A binder at this site on a MarR family transcriptional regulator from Bacillota faces a mixed surface: leucines, prolines and phenylalanines lie among hydroxyl groups and arginines. It has to cover the oily parts without leaving the polar ones short of partners. Every structure and outcome here is computed, and none comes from a binding experiment.

Target sequence: MNSQKTKEMLDSFYMAKRILDLLPELPEGVLPSYIRYLETVLNLKEAHEKVKVSDLSSTLNLPRPGVTRTVSSMVEKGYLNKISSKEDGRVTYIEISDEGIALFEKFNKNYFEDLSQNLSHISIEEADCMIETIEKFYQVMCERRKG

Starting minibinder, 78 residues: GLEVLKEYFSEEELKEIKEIIEEYISPGSLTEELQQEIIQVALKAKANGKSFDEVKEELIDFVGHYVLNNNYWFFFRR

Here is the predicted structure of the unmutated complex.
Amino acid sequence: MNSQKTKEMLDSFYMAKRILDLLPELPEGVLPSYIRYLETVLNLKEAHEKVKVSDLSSTLNLPRPGVTRTVSSMVEKGYLNKISSKEDGRVTYIEISDEGIALFEKFNKNYFEDLSQNLSHISIEEADCMIETIEKFYQVMCERRKG
Amino acid sequence: GLEVLKEYFSEEELKEIKEIIEEYISPGSLTEELQQEIIQVALKAKANGKSFDEVKEELIDFVGHYVLNNNYWFFFRR
């Protein structure tokens, strides 16, 4: 590795930032974390489990009070539904609403499926090489910043 | 910056706070604005009579959601 190539790689990272800035903006009132919550609920539901707030908290590795607040906000906005268990009245289950499914499909599932088709001229090998190179560069920069 | 917290927390408590922040936020990403938000979360919780365990939970909640809300397209890896 030499100085000229190192500077060229750093210049390319500005282009990468601009690529991220071109991702779609979420609708007003929708936080990026909502997409991760919707994905997590859908994934837990595929395991044929009823989904509890505690399951979300564990999977996201976040404290239950904050997860509860976020779930409540998403229920208020119509992306999730709370369902009380008849068998145990203190247990509340979470379901994704039709609006939540539509939100996740538009801004995650369908978006990335469509974008990936437009990236067919980039091989998996090229993508893996880029990812590994960025990770190596990041490790070096973090090591240099150790205090 | 975060050194303001020395007036409110023990040295051991500060070490734990820094460990929480470092788990979620790289050193280069810890802007002055973000440091002020972290300080506000910690001091507000302490002023409200929260235990140190509760202060830690509020900090984890804040920094964890900060990461989710600033990198929402790349959350597939966790």

The binder initially meets the target through helix 4 and the loop after it. Each round tests substitutions in the binder against the baseline, the best design so far.

## Round 1

What does L68->E/R78->K do? It ranks lower, with no reliable pose. Binder L68 rests against target S33 and R36, while R78 has no steady partner, so putting a charge in place of the leucine is the likelier cause.

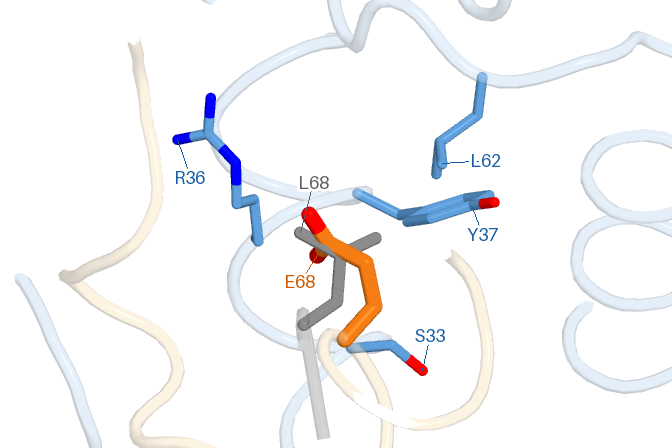
L68->E beside target S33, R36, Y37 and L62, with the old side chain gray, the new one orange and target residues blue. Throughout, dashed lines are the polar contacts of just the one model drawn; the description keeps to bonds found in a majority of the models.

## Round 2

How does W73->M/F74->N fare? It ranks about level and is not kept. The pose shifts: methionine gives up the tryptophan's packing against target L23, P24, F107 and F112, but N74 hydrogen-bonds to the backbone of target P32, and binder F75 reaches target F112. Gains and losses may cancel.

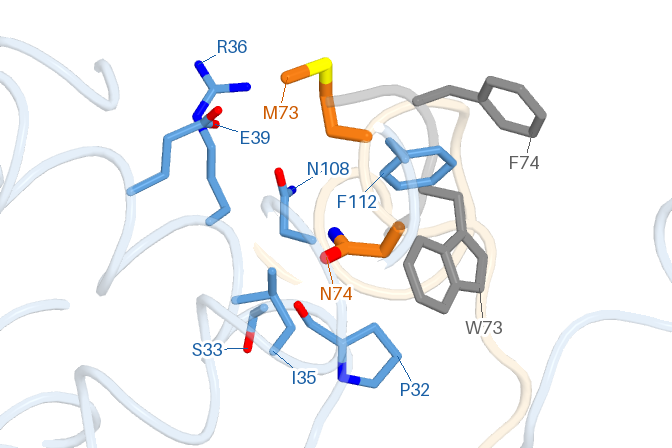
W73->M/F74->N with target P32, R36 and F112.

## Round 3

What comes of Y24->M/L68->A? The design ranks lower and cannot be placed with confidence. Binder Y24 only grazes target N61, so the loss more plausibly comes from removing most of the leucine that lies against target S33 and R36.

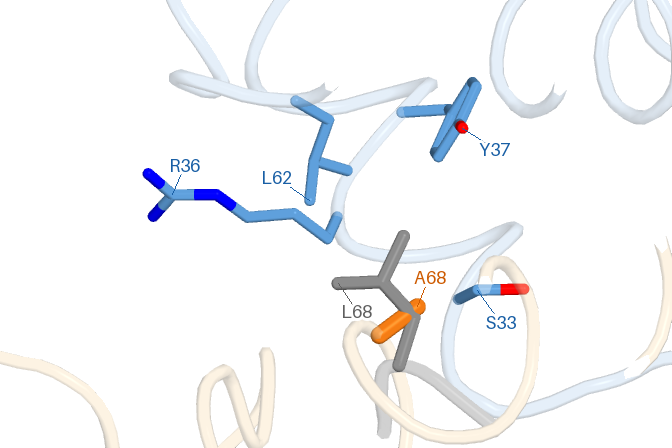
L68->A near target S33, R36, Y37 and L62.

## Round 4

Where does H65->T/N69->D land? It ranks higher and becomes the baseline. Threonine gives up the histidine's hydrogen bonds to target Y37 and T70, while D69 keeps a bond to target S33 and packs against L31. Binder L68 gains a backbone-to-backbone bond with target S33 and contact with L62, and binder D61 bonds to the backbone of target G66. A smaller residue at 65 may let the helix settle closer, though neither substitution is tested alone.

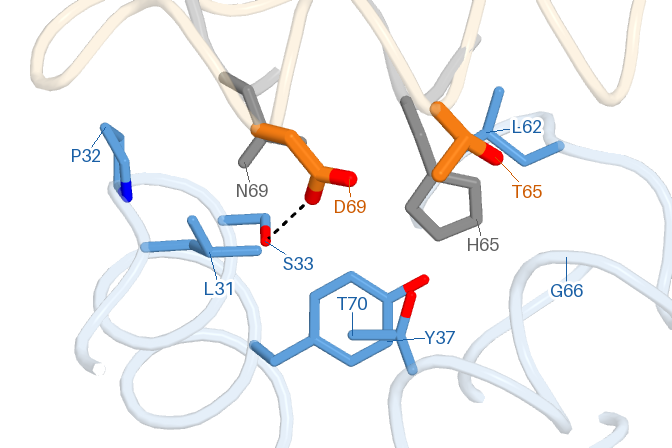
H65->T/N69->D among target L31, S33, Y37 and T70.

## Round 5

Does G1->S/I60->L make a difference? The ranking hardly moves, and the baseline stays. Either isomer at binder position 60 lies against target P63, and position 1 makes no lasting contact.

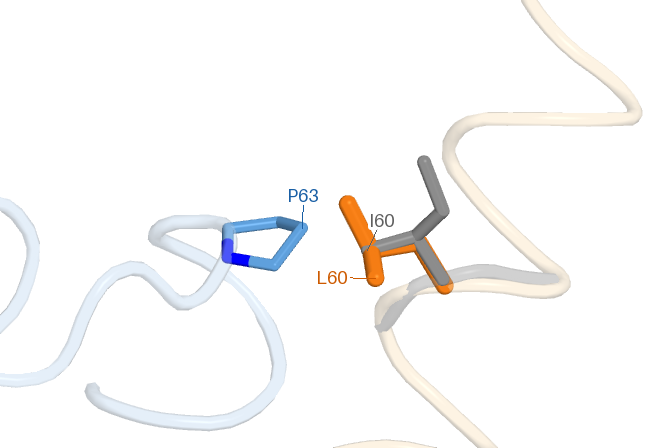
I60->L beside target P63.

## Round 6

What follows from D61->S/R77->T? This pair ranks lower. Binder D61 forms a salt bridge with target R69, bonds to the G66 backbone and packs against P63; the short, neutral serine only brushes them. Binder E58 takes up a bridge to target R69, apparently without making up the loss. Position 77 gives up just a faint touch on target R36.

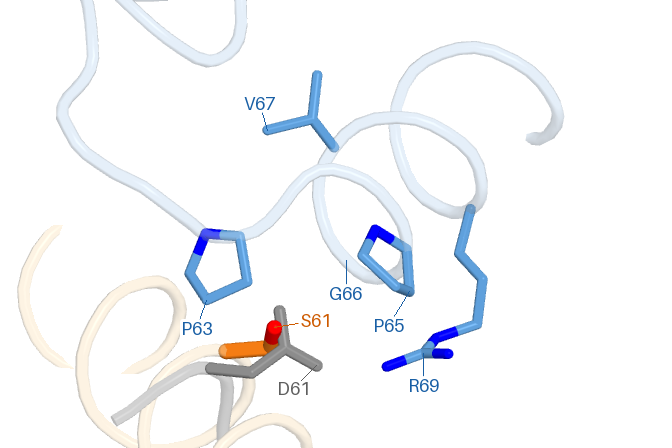
D61->S with target P63, G66 and R69.

## Round 7

How does I39->V/Y72->P compare? It ranks higher, and both substitutions carry forward. Proline keeps the tyrosine's contact with target L23 but not with P24 or L26. Binder W73 leaves target L23, gains L26 and P32, and hydrogen-bonds to the F107 backbone. Since position 39 has no steady contact, proline's restriction of the loop backbone may be what repositions the tryptophan.

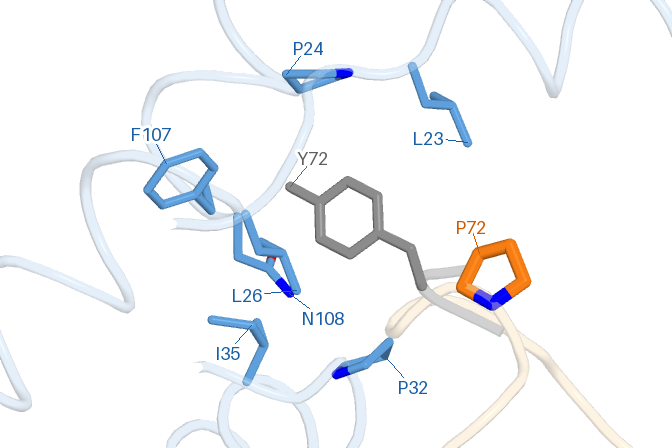
Y72->P near target L23, P24, L26 and P32.

## Round 8

What happens with L68->K/R78->V? It ranks far lower, and no dependable pose emerges. Lysine puts a positive charge where leucine meets target S33, R36 and L62, probably a poor match for both the arginine and the oily surface. Binder R78 merely skims target E135 in the baseline.

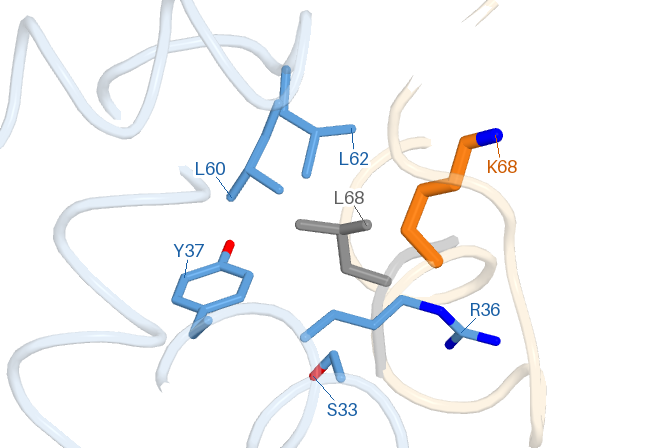
L68->K beside target S33, R36 and L62.

## Round 9

And L68->I/D69->L? The variant ranks far lower, its placement uncertain. Leucine at 69 cannot make the aspartate's side-chain hydrogen bond to target S33. Isoleucine at 68 stays hydrophobic but branches nearer the backbone, so either change could be responsible.

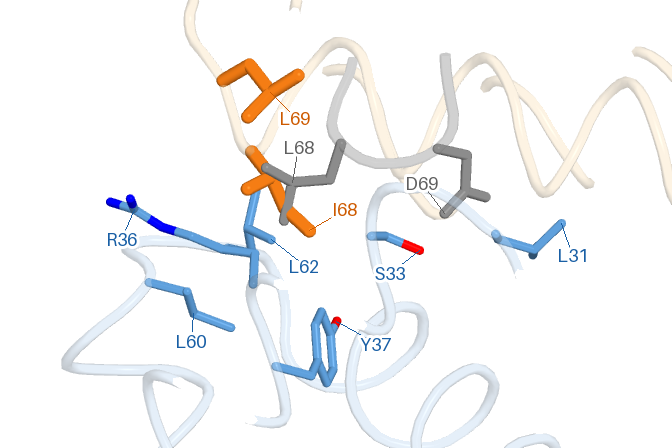
L68->I/D69->L with target L31, S33, R36 and L62.

## Round 10

What is the effect of V67->A/F75->L? The result ranks higher and takes over as baseline. Binder position 67 has no steady contact, and 75 keeps its backbone bond to target R36. Binder D61 gains target P65, while binder L68 and P72 lose target R36 and L23, respectively. These contacts do not clearly explain the gain.

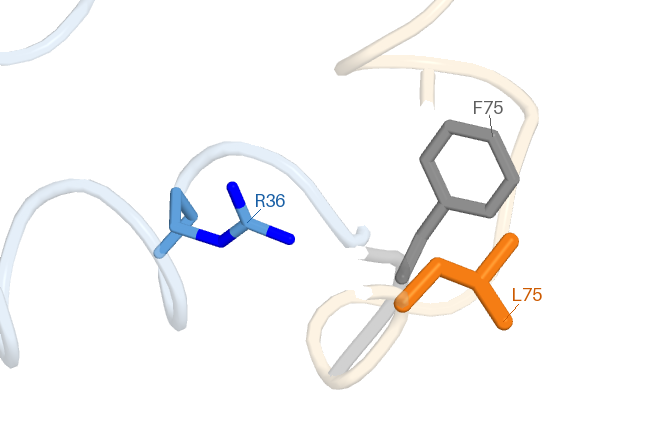
F75->L beside target R36.

## Round 11

How does G64->M/D69->V turn out? It ranks far lower, without a trustworthy pose. Binder G64 just touches target L62 and may have little room for a side chain. Valine also removes the carboxylate that bonds to target S33.

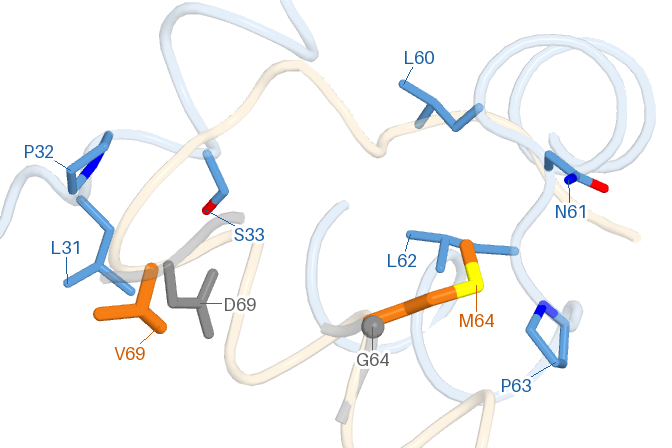
G64->M/D69->V laid onto the earlier design's pose, with target L31, S33 and L62.

## Round 12

What about G64->L/N71->L? This too ranks far lower and has no reliable placement. Crowding near target L62 would account for both bulky replacements of the glycine, although changing binder N71, which grazes target P32, may contribute.

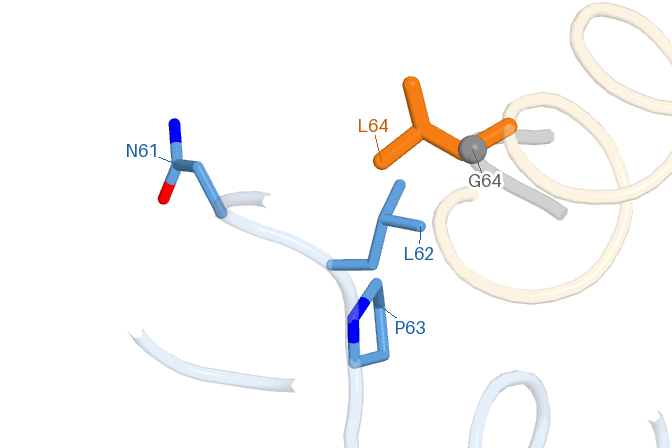
G64->L near target N61, L62 and P63.

## Round 13

Does V55->I/I60->L move the design? It ranks about the same and is set aside. Leucine again preserves the contact with target P63, and binder position 55 has no steady partner either way.

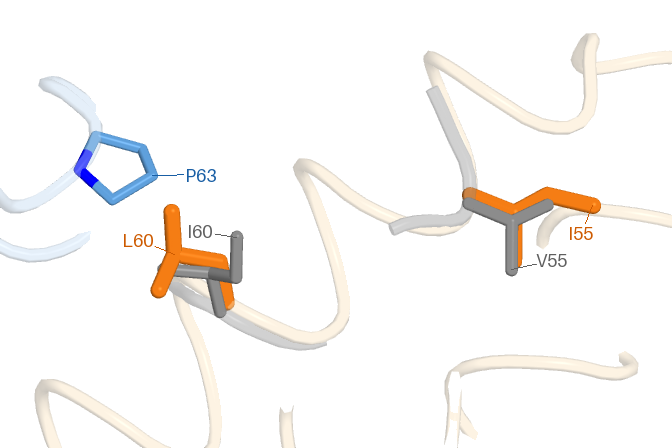
V55->I/I60->L with target P63.

## Round 14

Where does E57->D/L68->F rank? Far lower than the baseline. Phenylalanine touches more of the target, adding R36, Y37 and L60, but the pose shifts. Binder positions 57 and 60 lose target P63, and W73 loses target L26 and P32. The ring may gain its contacts by displacing the rest of the interface, though the shorter acid at 57 could share the blame.

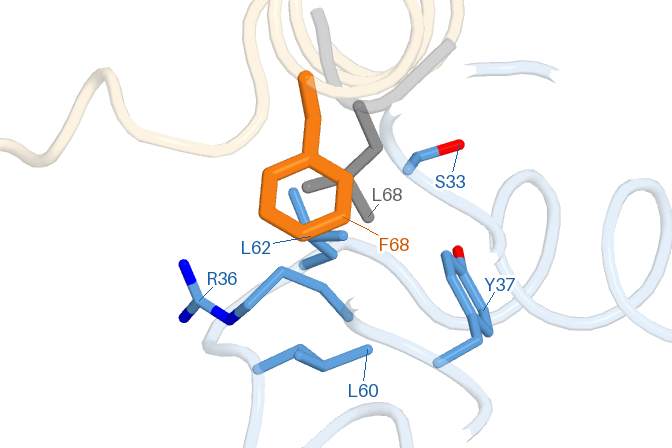
L68->F among target S33, R36, Y37, L60 and L62.

## Round 15

What does W73->Y/L75->I bring? The design ranks lower. Tryptophan spans target L26, P32, I35 and F107, with hydrogen bonds to R36 and the F107 backbone; the smaller tyrosine packs only against F112. Binder position 75 also loses its backbone bond to target R36, and F74 loses target F112.

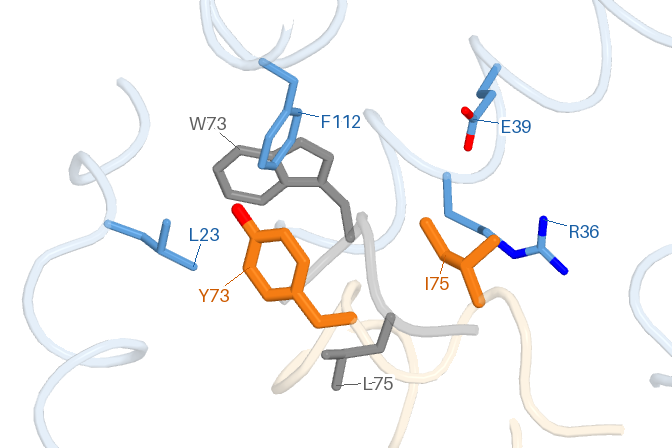
W73->Y/L75->I with target L23, R36, E39 and F112, the old binder laid onto the new pose.

## Round 16

How does the design respond to L75->R/R78->P? It ranks far lower. Neither new residue holds a target contact, and the backbone bond to target R36 passes to binder F74. Binder W73 loses target L26 and P32, and L68 loses target L62, suggesting that a rearranged tail disturbs the packing upstream.

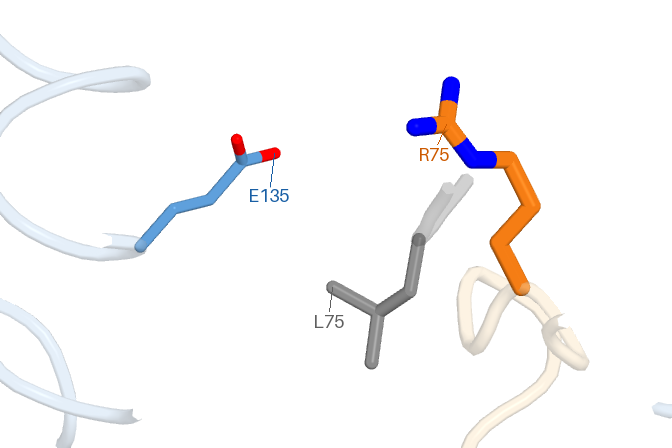
L75->R with target E135, the old binder laid onto the new pose.

## Round 17

What results from I60->L/L75->I? The ranking is essentially unchanged, so the baseline stands. Binder L60 still covers target P63, I75 only brushes target R36, and P72 regains target L23. Tolerance of isoleucine here points to W73->Y as the likelier cause of the drop in round 15.

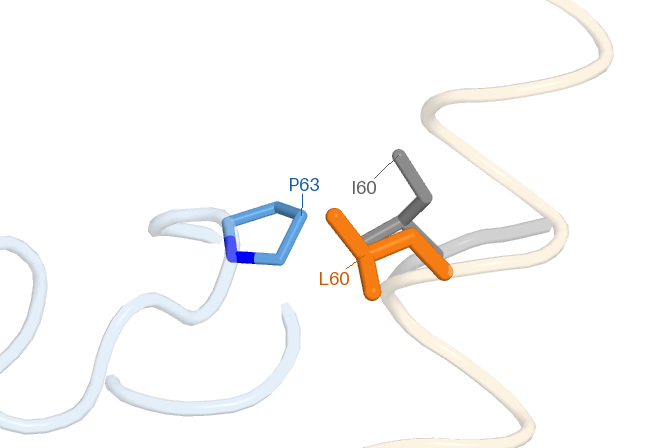
I60->L next to target P63.

## Round 18

How does L68->V/F74->D do? It ranks far lower and yields no dependable pose. Valine shortens the side chain that reaches target L62, while aspartate puts a charge where binder F74 lies against target L23 and F112. Both plausibly cost hydrophobic packing.

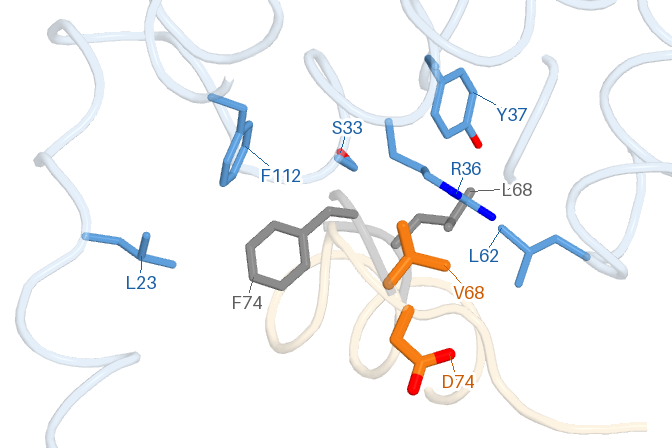
L68->V/F74->D with target L23, S33, L62 and F112.

## Round 19

What does D69->M/L75->A change? The pair ranks far lower, with its pose unresolved. Methionine cannot stand in for the carboxylate bonded to target S33. Alanine could in principle keep the backbone bond to target R36, which makes position 69 the stronger suspect.

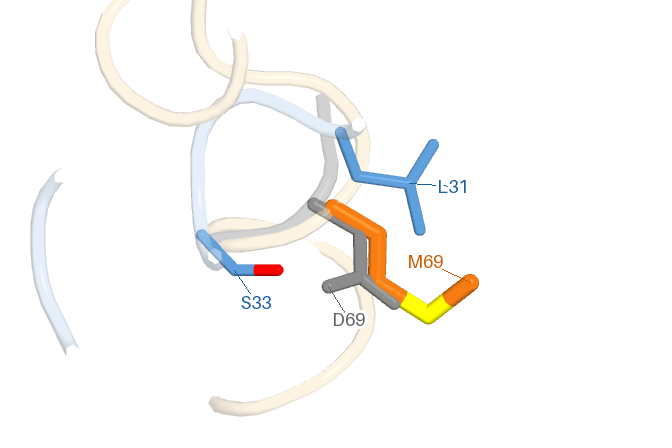
D69->M laid onto the earlier design's pose, with target L31 and S33.

## What does this target want?

The best design is the baseline from round 10. It carries I39->V/H65->T/V67->A/N69->D/Y72->P/F75->L, ranks far higher than the start, and has a confidently predicted interface.

Final sequence: GLEVLKEYFSEEELKEIKEIIEEYISPGSLTEELQQEIVQVALKAKANGKSFDEVKEELIDFVGTYALDNNPWFLFRR

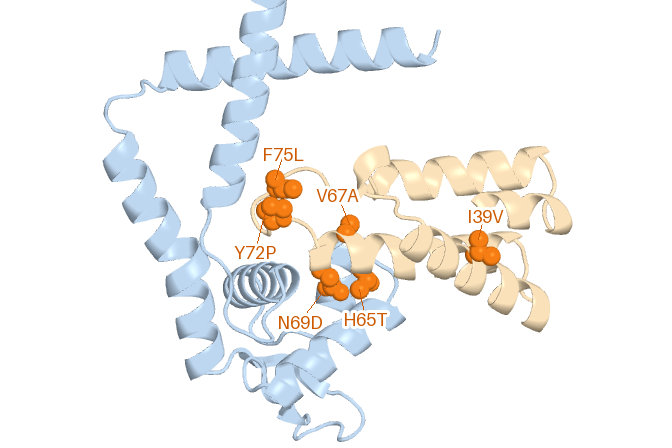
The whole final complex, with the target pale blue, the binder pale orange and side chains that differ from the start as orange spheres.

On binder helix 4, the predictions favor an aspartate at 61 facing target R69, a leucine at 68 against target S33 and L62, and a small hydrogen-bond acceptor such as aspartate at 69 for target S33. Binder E57 and either isoleucine or leucine at 60 cover target P63. Glycine at 64 and threonine at 65 appear to allow a close approach.

In the binder's loop, they favor tryptophan at 73 among target L26, P32, I35 and F107, preceded by proline. Binder F74 covers target L23 and F112, and position 75 offers its backbone to target R36.

Because the substitutions come in pairs, individual effects remain inferences. Still, the predictions argue against bulk at binder position 64, hydrophobic residues at 69, losing the acid at 61, and charge at 74 or 75. Most consistently, they favor leaving L68 alone: every design that makes it charged, smaller, larger or differently branched ranks lower.